A nanobody against ORC1-type DNA replication protein 3

An arginine on a helix, with acidic residues close by, is the most distinctive feature of this site on ORC1-type DNA replication protein 3 from Halobacterium salinarum. Every structure and outcome described here is a computed prediction, and none is an experimental measurement.

Target sequence: MVKGTPLSGKSLLFALTRLDRNNPEKEWFRTSEIHEVYQTVARDVEVEPKGYNRALELLNKHVTTGVLESKKKERGDQGKFRSYSLQGDVESTRTGLINSTPELQTLMGW

Starting nanobody: DVQLVESGGGLVQPGGSLRLSCVASGFSLDLFLMGWVRQAPGKGLEWVSDIRFIGRTDYADSVKGRFAISRDNAKNTLYLQMNRLKPEDTAVYYCARHSYYGGSYHSLEIKIAGQGTQVTVSS

This is the structural model for those sequences.
Amino acid sequence: MVKGTPLSGKSLLFALTRLDRNNPEKEWFRTSEIHEVYQTVARDVEVEPKGYNRALELLNKHVTTGVLESKKKERGDQGKFRSYSLQGDVESTRTGLINSTPELQTLMGW
Amino acid sequence: DVQLVESGGGLVQPGGSLRLSCVASGFSLDLFLMGWVRQAPGKGLEWVSDIRFIGRTDYADSVKGRFAISRDNAKNTLYLQMNRLKPEDTAVYYCARHSYYGGSYHSLEIKIAGQGTQVTVSS
């Protein structure tokens, strides 16, 4: 569960669950992928999205709590990036988010 | 590998209708803010419409009541129904995947766009 997490952190996690459901063969998602989908979540709940660096901080808090795992991958020249994987059942995570976050309840079907 | 392909443009008389289509590949439309922008001859890009992933739509004042954006998630296709067309609607229409620029709610950035489809409204 993600009780006490600010709405932006919960919205980022919800965005990751959307990516995960839409890409069942993919376990790891880059910060940039999550952030882009997160911007659409923020739009739909009428909240100004946090920038990339703040999103990174919030995702890393989910790593600290064990909701996510992270890895850092190098791609040679400039391909260093951080990726995240959900450490639990996608549907249980979504249910927990919706139950604890009134602003996200309108997004339940998506 | 991501791609947007527009179609459905053409020549139409004032007052006529057209339906534009945009097929996306390499990503799911419903994950992103999708929309239409247009470029009239010799002018810059003008925002036309977008659709939020929950289905809420927004329109430029110049097209409200005449244009309707929609999508079919099963076909991964975005549409723009254009009715009561006017000569000033003449433009190349682009399907676009947007993101917010600089964190501003009102500053959209085009991440991906298609090749465009020409709409010409002329008597």

Numbering runs sequentially along each chain, not by an antibody scheme. That arginine, target Arg43, starts out in salt bridges with binder Asp50 and Asp58, while binder Phe53 rests in a largely nonpolar patch that includes target Val41, Leu107 and Trp110. All replacements are in the binder. Each mutant is built on and compared with the running best, initially the starting nanobody.

Problem: What does p.Tyr105Asn do?

Solution: It is predicted to be neutral and is not kept. The tyrosine lies against target Arg43 and Glu48, with a backbone hydrogen bond to the latter, whereas the smaller asparagine only grazes Glu48. Other contacts shift too, and new packing of binder Tyr100 and Leu108 on those target residues may offset the losses.

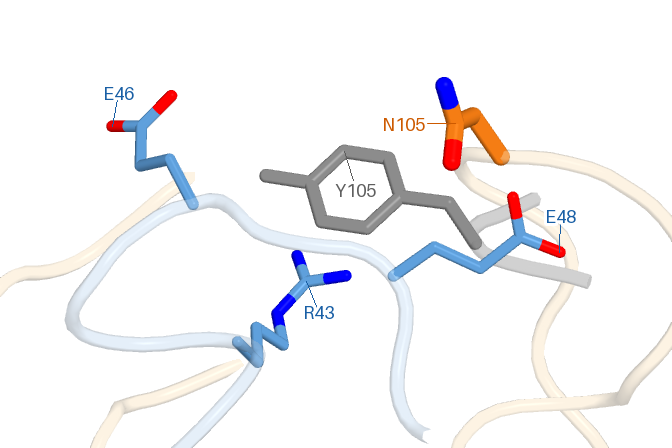
In p.Tyr105Asn, the old side chain is gray, the new one orange, and target Arg43, Glu46 and Glu48 blue. These views use one predicted model apiece and draw its polar contacts as dashes; the text goes by what most predictions agree on, which may be fewer bonds.

Problem: How do p.Ile54Thr and p.Tyr101Ser fare together?

Solution: Predicted affinity rises, and this mutant becomes the running best. Threonine keeps isoleucine's packing against target Asp44 and Trp110, and its hydroxyl bonds to Asp44 in place of a backbone hydrogen bond. Binder position 101 has no lasting target contact before or after. The hydroxyl is a plausible cause, but neither replacement is tested alone.

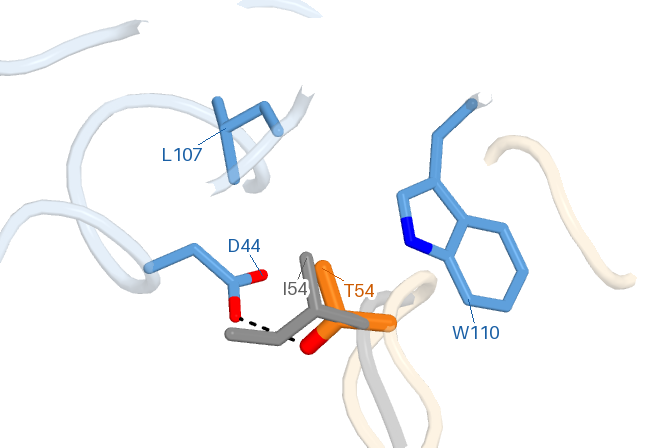
The replacement p.Ile54Thr appears with target Asp44, Leu107 and Trp110.

Problem: What follows from p.Phe32Lys?

Solution: The calculation strongly disfavors it, and it is dropped. Phenylalanine rests on Glu36 and Val37 of a target helix, while the lysine mutant cannot be placed reliably. Despite the nearby acid, this spot seems to suit a nonpolar ring better than a flexible, charged chain.

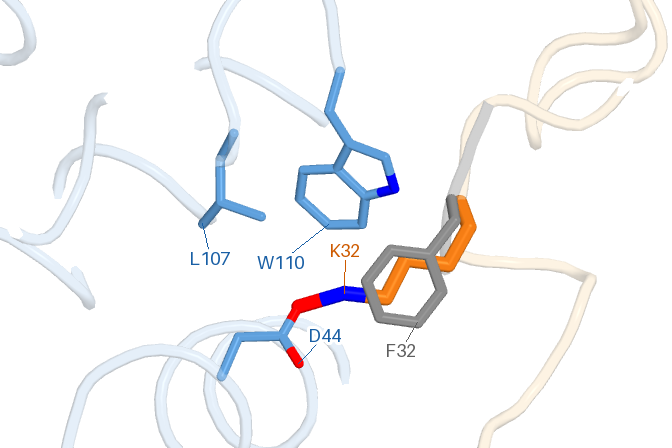
For p.Phe32Lys, the old binder is laid onto the new pose, with target Asp44, Leu107 and Trp110.

Problem: Binder Arg52 sits near the like charge of target Arg43, so what does p.Arg52Gln do?

Solution: It is predicted to be deleterious, with some doubt, and arginine stays. Glutamine still leans on target Arg43 but gives up the hydrogen bond to its backbone and the packing on target Asp44. Neighboring salt bridges also break or change partner. These losses may outweigh any relief from repulsion.

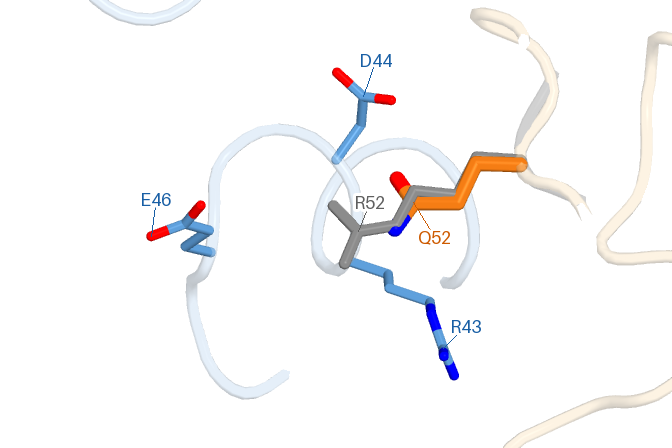
Target Arg43, Asp44 and Glu46 are drawn around p.Arg52Gln.

Problem: What is the effect of p.His106Thr?

Solution: Predicted affinity holds about level, so the running best stands. Either side chain merely brushes Glu48 in a target loop, which suggests a peripheral position. Elsewhere, some contacts form as others lapse.

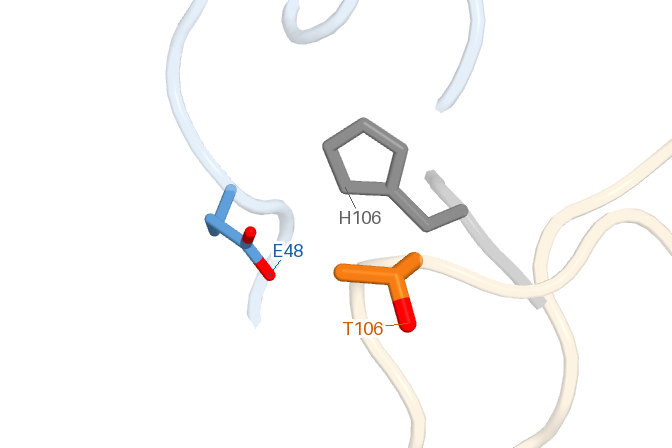
The replacement p.His106Thr is shown with target Glu48.

Problem: How does p.Gly103Ile compare?

Solution: It is favored by the calculation and carried forward. Glycine scarcely reaches target Glu48 and Pro49, whereas isoleucine settles against Glu48, and binder Tyr105 lets go of that residue. A branched hydrocarbon can cover the nonpolar stem of a glutamate, which may explain the gain, along with a backbone hydrogen bond regained between binder Phe53 and target Asp44.

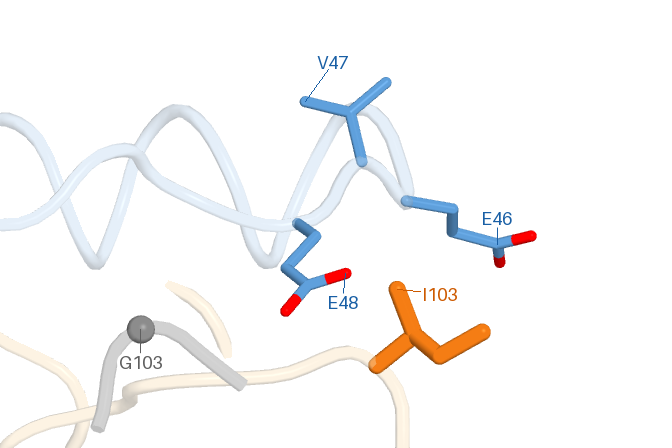
Target Glu46, Val47 and Glu48 accompany p.Gly103Ile, with the old binder overlaid on the new pose.

Problem: What happens with p.Asp30Asn?

Solution: The calculation is indifferent, and aspartate remains. Both residues hydrogen-bond to target Arg18 through the backbone, so the charge appears dispensable. Binder Ser28 and Phe53 lose hydrogen bonds without evident net cost.

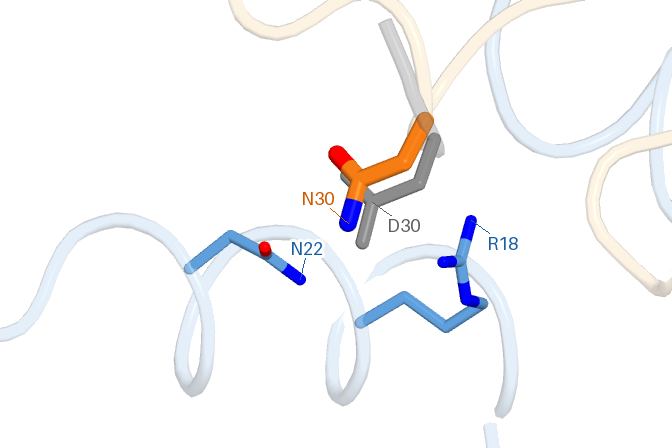
The replacement p.Asp30Asn is drawn beside target Arg18 and Asn22.

Problem: Where does p.Ser104Gly lead?

Solution: It is predicted to be beneficial and joins the running best. Serine has no stable target contact and glycine only skims target Arg43, so direct contacts explain little. Glycine's flexibility may let the binder settle differently: its Phe53 now reaches target Phe14, its Lys111 meets target Glu36, and its Thr54 adds a backbone hydrogen bond to target Asp44.

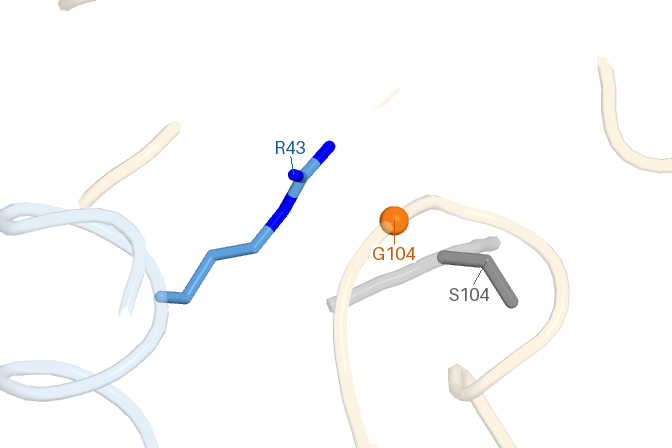
Target Arg43 is shown with p.Ser104Gly.

Problem: What comes of combining p.Asp30Glu and p.Tyr100Asp?

Solution: Predicted affinity falls sharply, and both are discarded. No dependable binding arrangement emerges. Previously, binder Asp30 and Tyr100 make backbone hydrogen bonds to target Arg18 and Gln39, respectively, and the tyrosine lies on target Arg43 and Pro49. Trading that ring for a carboxylate near an acidic loop could be costly, though the two effects cannot be separated.

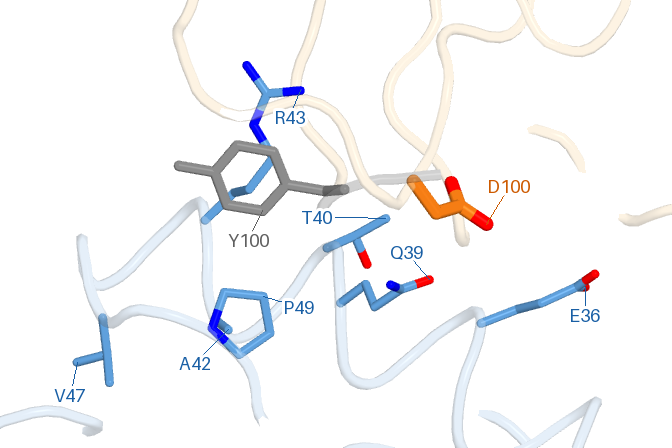
The view of p.Tyr100Asp includes target Gln39, Arg43 and Pro49.

Problem: And p.Thr54Ala with p.Ile103Gly?

Solution: The pair is predicted to be strongly deleterious and is not retained. Alanine keeps the backbone bond to target Asp44 and contact with Trp110, but loses the hydroxyl bond and the packing on target Asp44 and Leu107. Glycine surrenders isoleucine's packing on target Val47 and Glu48, undoing an earlier gain. Binder Asp50 also loses its salt bridge. Both replacements may contribute.

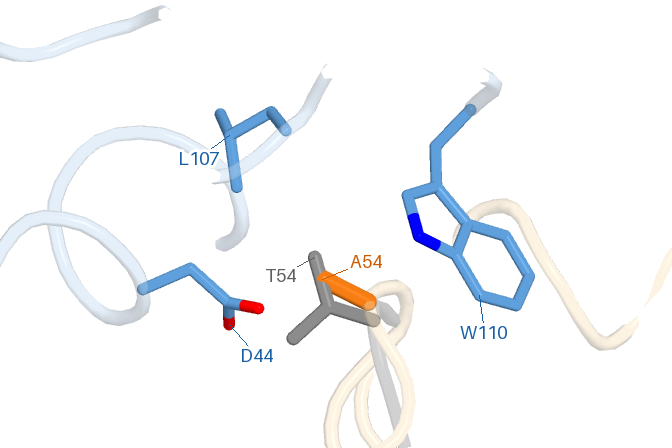
Target Asp44, Leu107 and Trp110 frame p.Thr54Ala.

Problem: What results from p.Asp30Asn plus p.Thr54Arg?

Solution: The calculation heavily disfavors this mutant, leaving the running best unchanged. Its position on the target is uncertain. Since p.Asp30Asn alone is neutral in an earlier background, suspicion falls on the arginine, which may be too long for threonine's niche among target Asp44, Leu107 and Trp110.

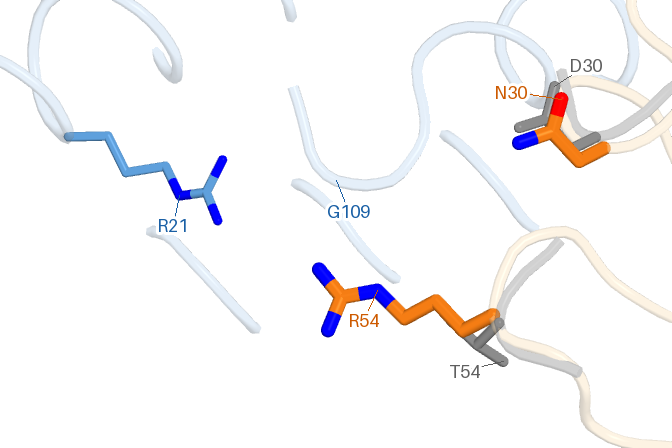
With the old binder laid onto the new pose, p.Thr54Arg and p.Asp30Asn appear with target Arg21 and Gly109.

Problem: How does the pairing of p.Phe32Arg and p.Arg56Asn turn out?

Solution: Predicted affinity falls steeply, and neither is kept. The replacements remove the ring that covers target Glu36 and Val37 and the charge that pairs with target Glu46, and no trustworthy complex is modelled. This echoes lysine at binder position 32, although the lost salt bridge may matter too.

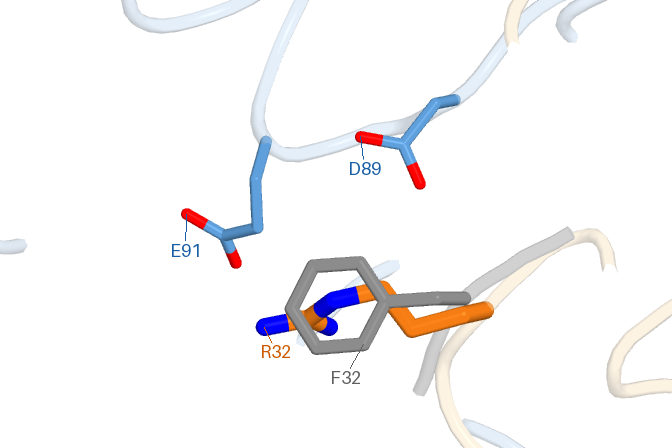
Target Asp89 and Glu91 are drawn with p.Phe32Arg, the old binder superimposed on the new pose.

Problem: What about p.Asp50Trp?

Solution: It is predicted to be highly deleterious and is set aside. Aspartate forms a salt bridge with target Arg43, while the tryptophan mutant finds no convincing placement. Lost charge pairing, added bulk or both could be responsible.

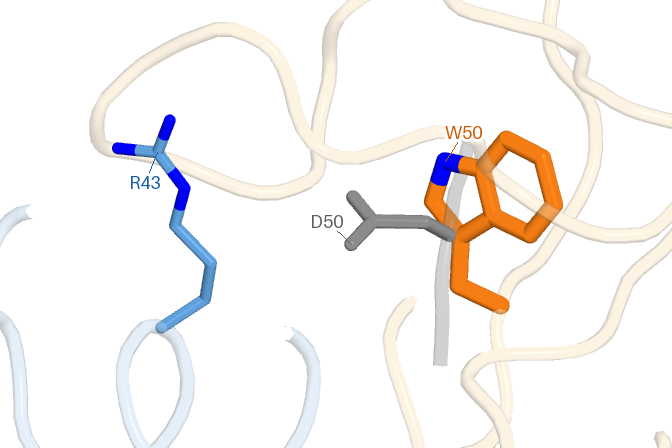
The replacement p.Asp50Trp appears with target Arg43.

Problem: What do p.Asp58Glu and p.Tyr100Trp do jointly?

Solution: They are strongly disfavored by the calculation and go no further. Glutamate keeps aspartate's charge, yet the salt bridge to target Arg43 dwindles to a glancing contact. Tryptophan preserves tyrosine's contacts and adds target Ala42, while binder Phe53, Thr54 and Ile103 lose interactions. Larger side chains may disturb the fit around Arg43, but neither can be blamed alone.

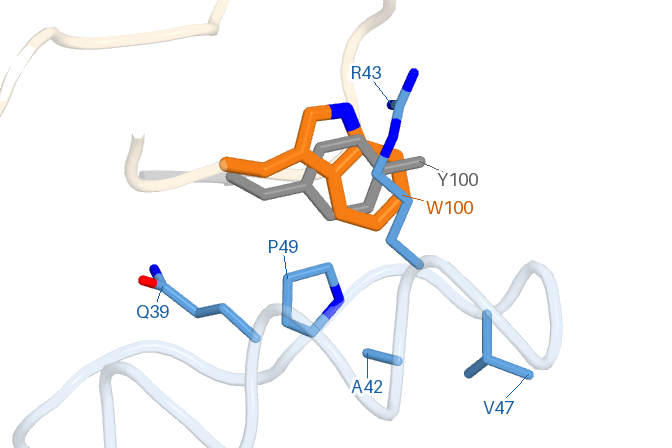
Target Gln39, Ala42, Arg43, Val47 and Pro49 surround p.Tyr100Trp.

Problem: How does p.Ser28Asp fare?

Solution: The prediction is neutral, and serine is retained. Either residue hydrogen-bonds to target Asn22, so a small polar side chain seems sufficient. Changes elsewhere, including loss of the salt bridge from binder Arg56 to target Glu46, bring no clear net penalty.

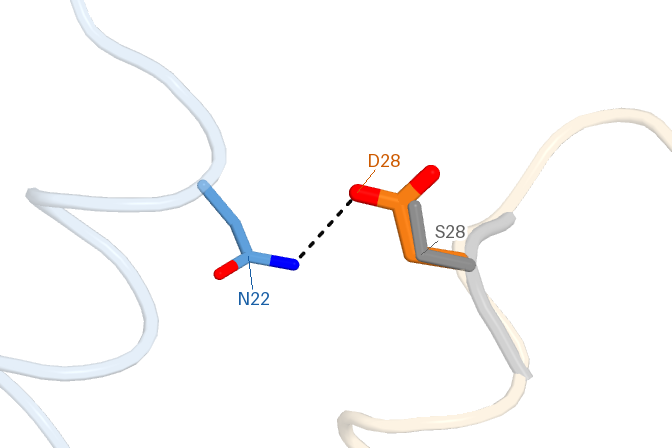
The replacement p.Ser28Asp is shown beside target Asn22.

The overall best design carries p.Ile54Thr, p.Tyr101Ser, p.Gly103Ile and p.Ser104Gly. The calculation favors it by a wide margin over the start, with moderate confidence in the modelled interface.

Final nanobody: DVQLVESGGGLVQPGGSLRLSCVASGFSLDLFLMGWVRQAPGKGLEWVSDIRFTGRTDYADSVKGRFAISRDNAKNTLYLQMNRLKPEDTAVYYCARHSYSGIGYHSLEIKIAGQGTQVTVSS

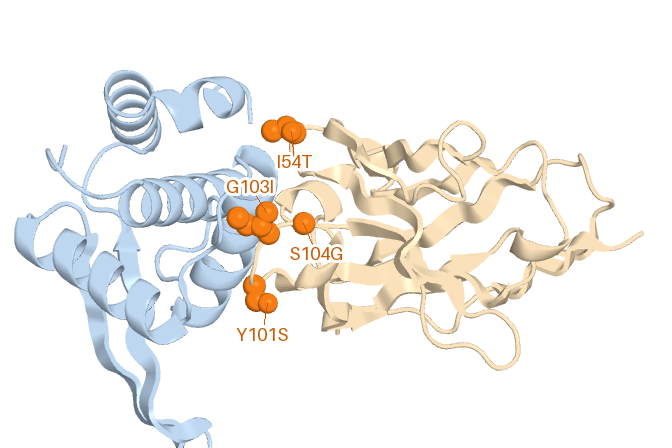
The whole final complex shows the target in pale blue, the binder in pale orange, and side chains that differ from the start as orange spheres.

The predictions favor a binder that surrounds target Arg43 with short acids at positions 50 and 58, tyrosine at 100 and probably arginine at 52. Binder Phe32 covers target Glu36 and Val37, while binder Phe53, never varied, occupies the nonpolar patch. Beside it, position 54 appears to suit a compact side chain that both packs and hydrogen-bonds to target Asp44. Near the target's loop, isoleucine is favored at binder position 103 and glycine at 104.

Binder positions 28, 30, 105 and 106 each tolerate a small polar substitute. The predictions argue against positive charge at 32 and tryptophan at 50. Less certainly, because the evidence comes from paired replacements, they discourage alanine or arginine at 54, a longer acid at 58, and aspartate or tryptophan at 100.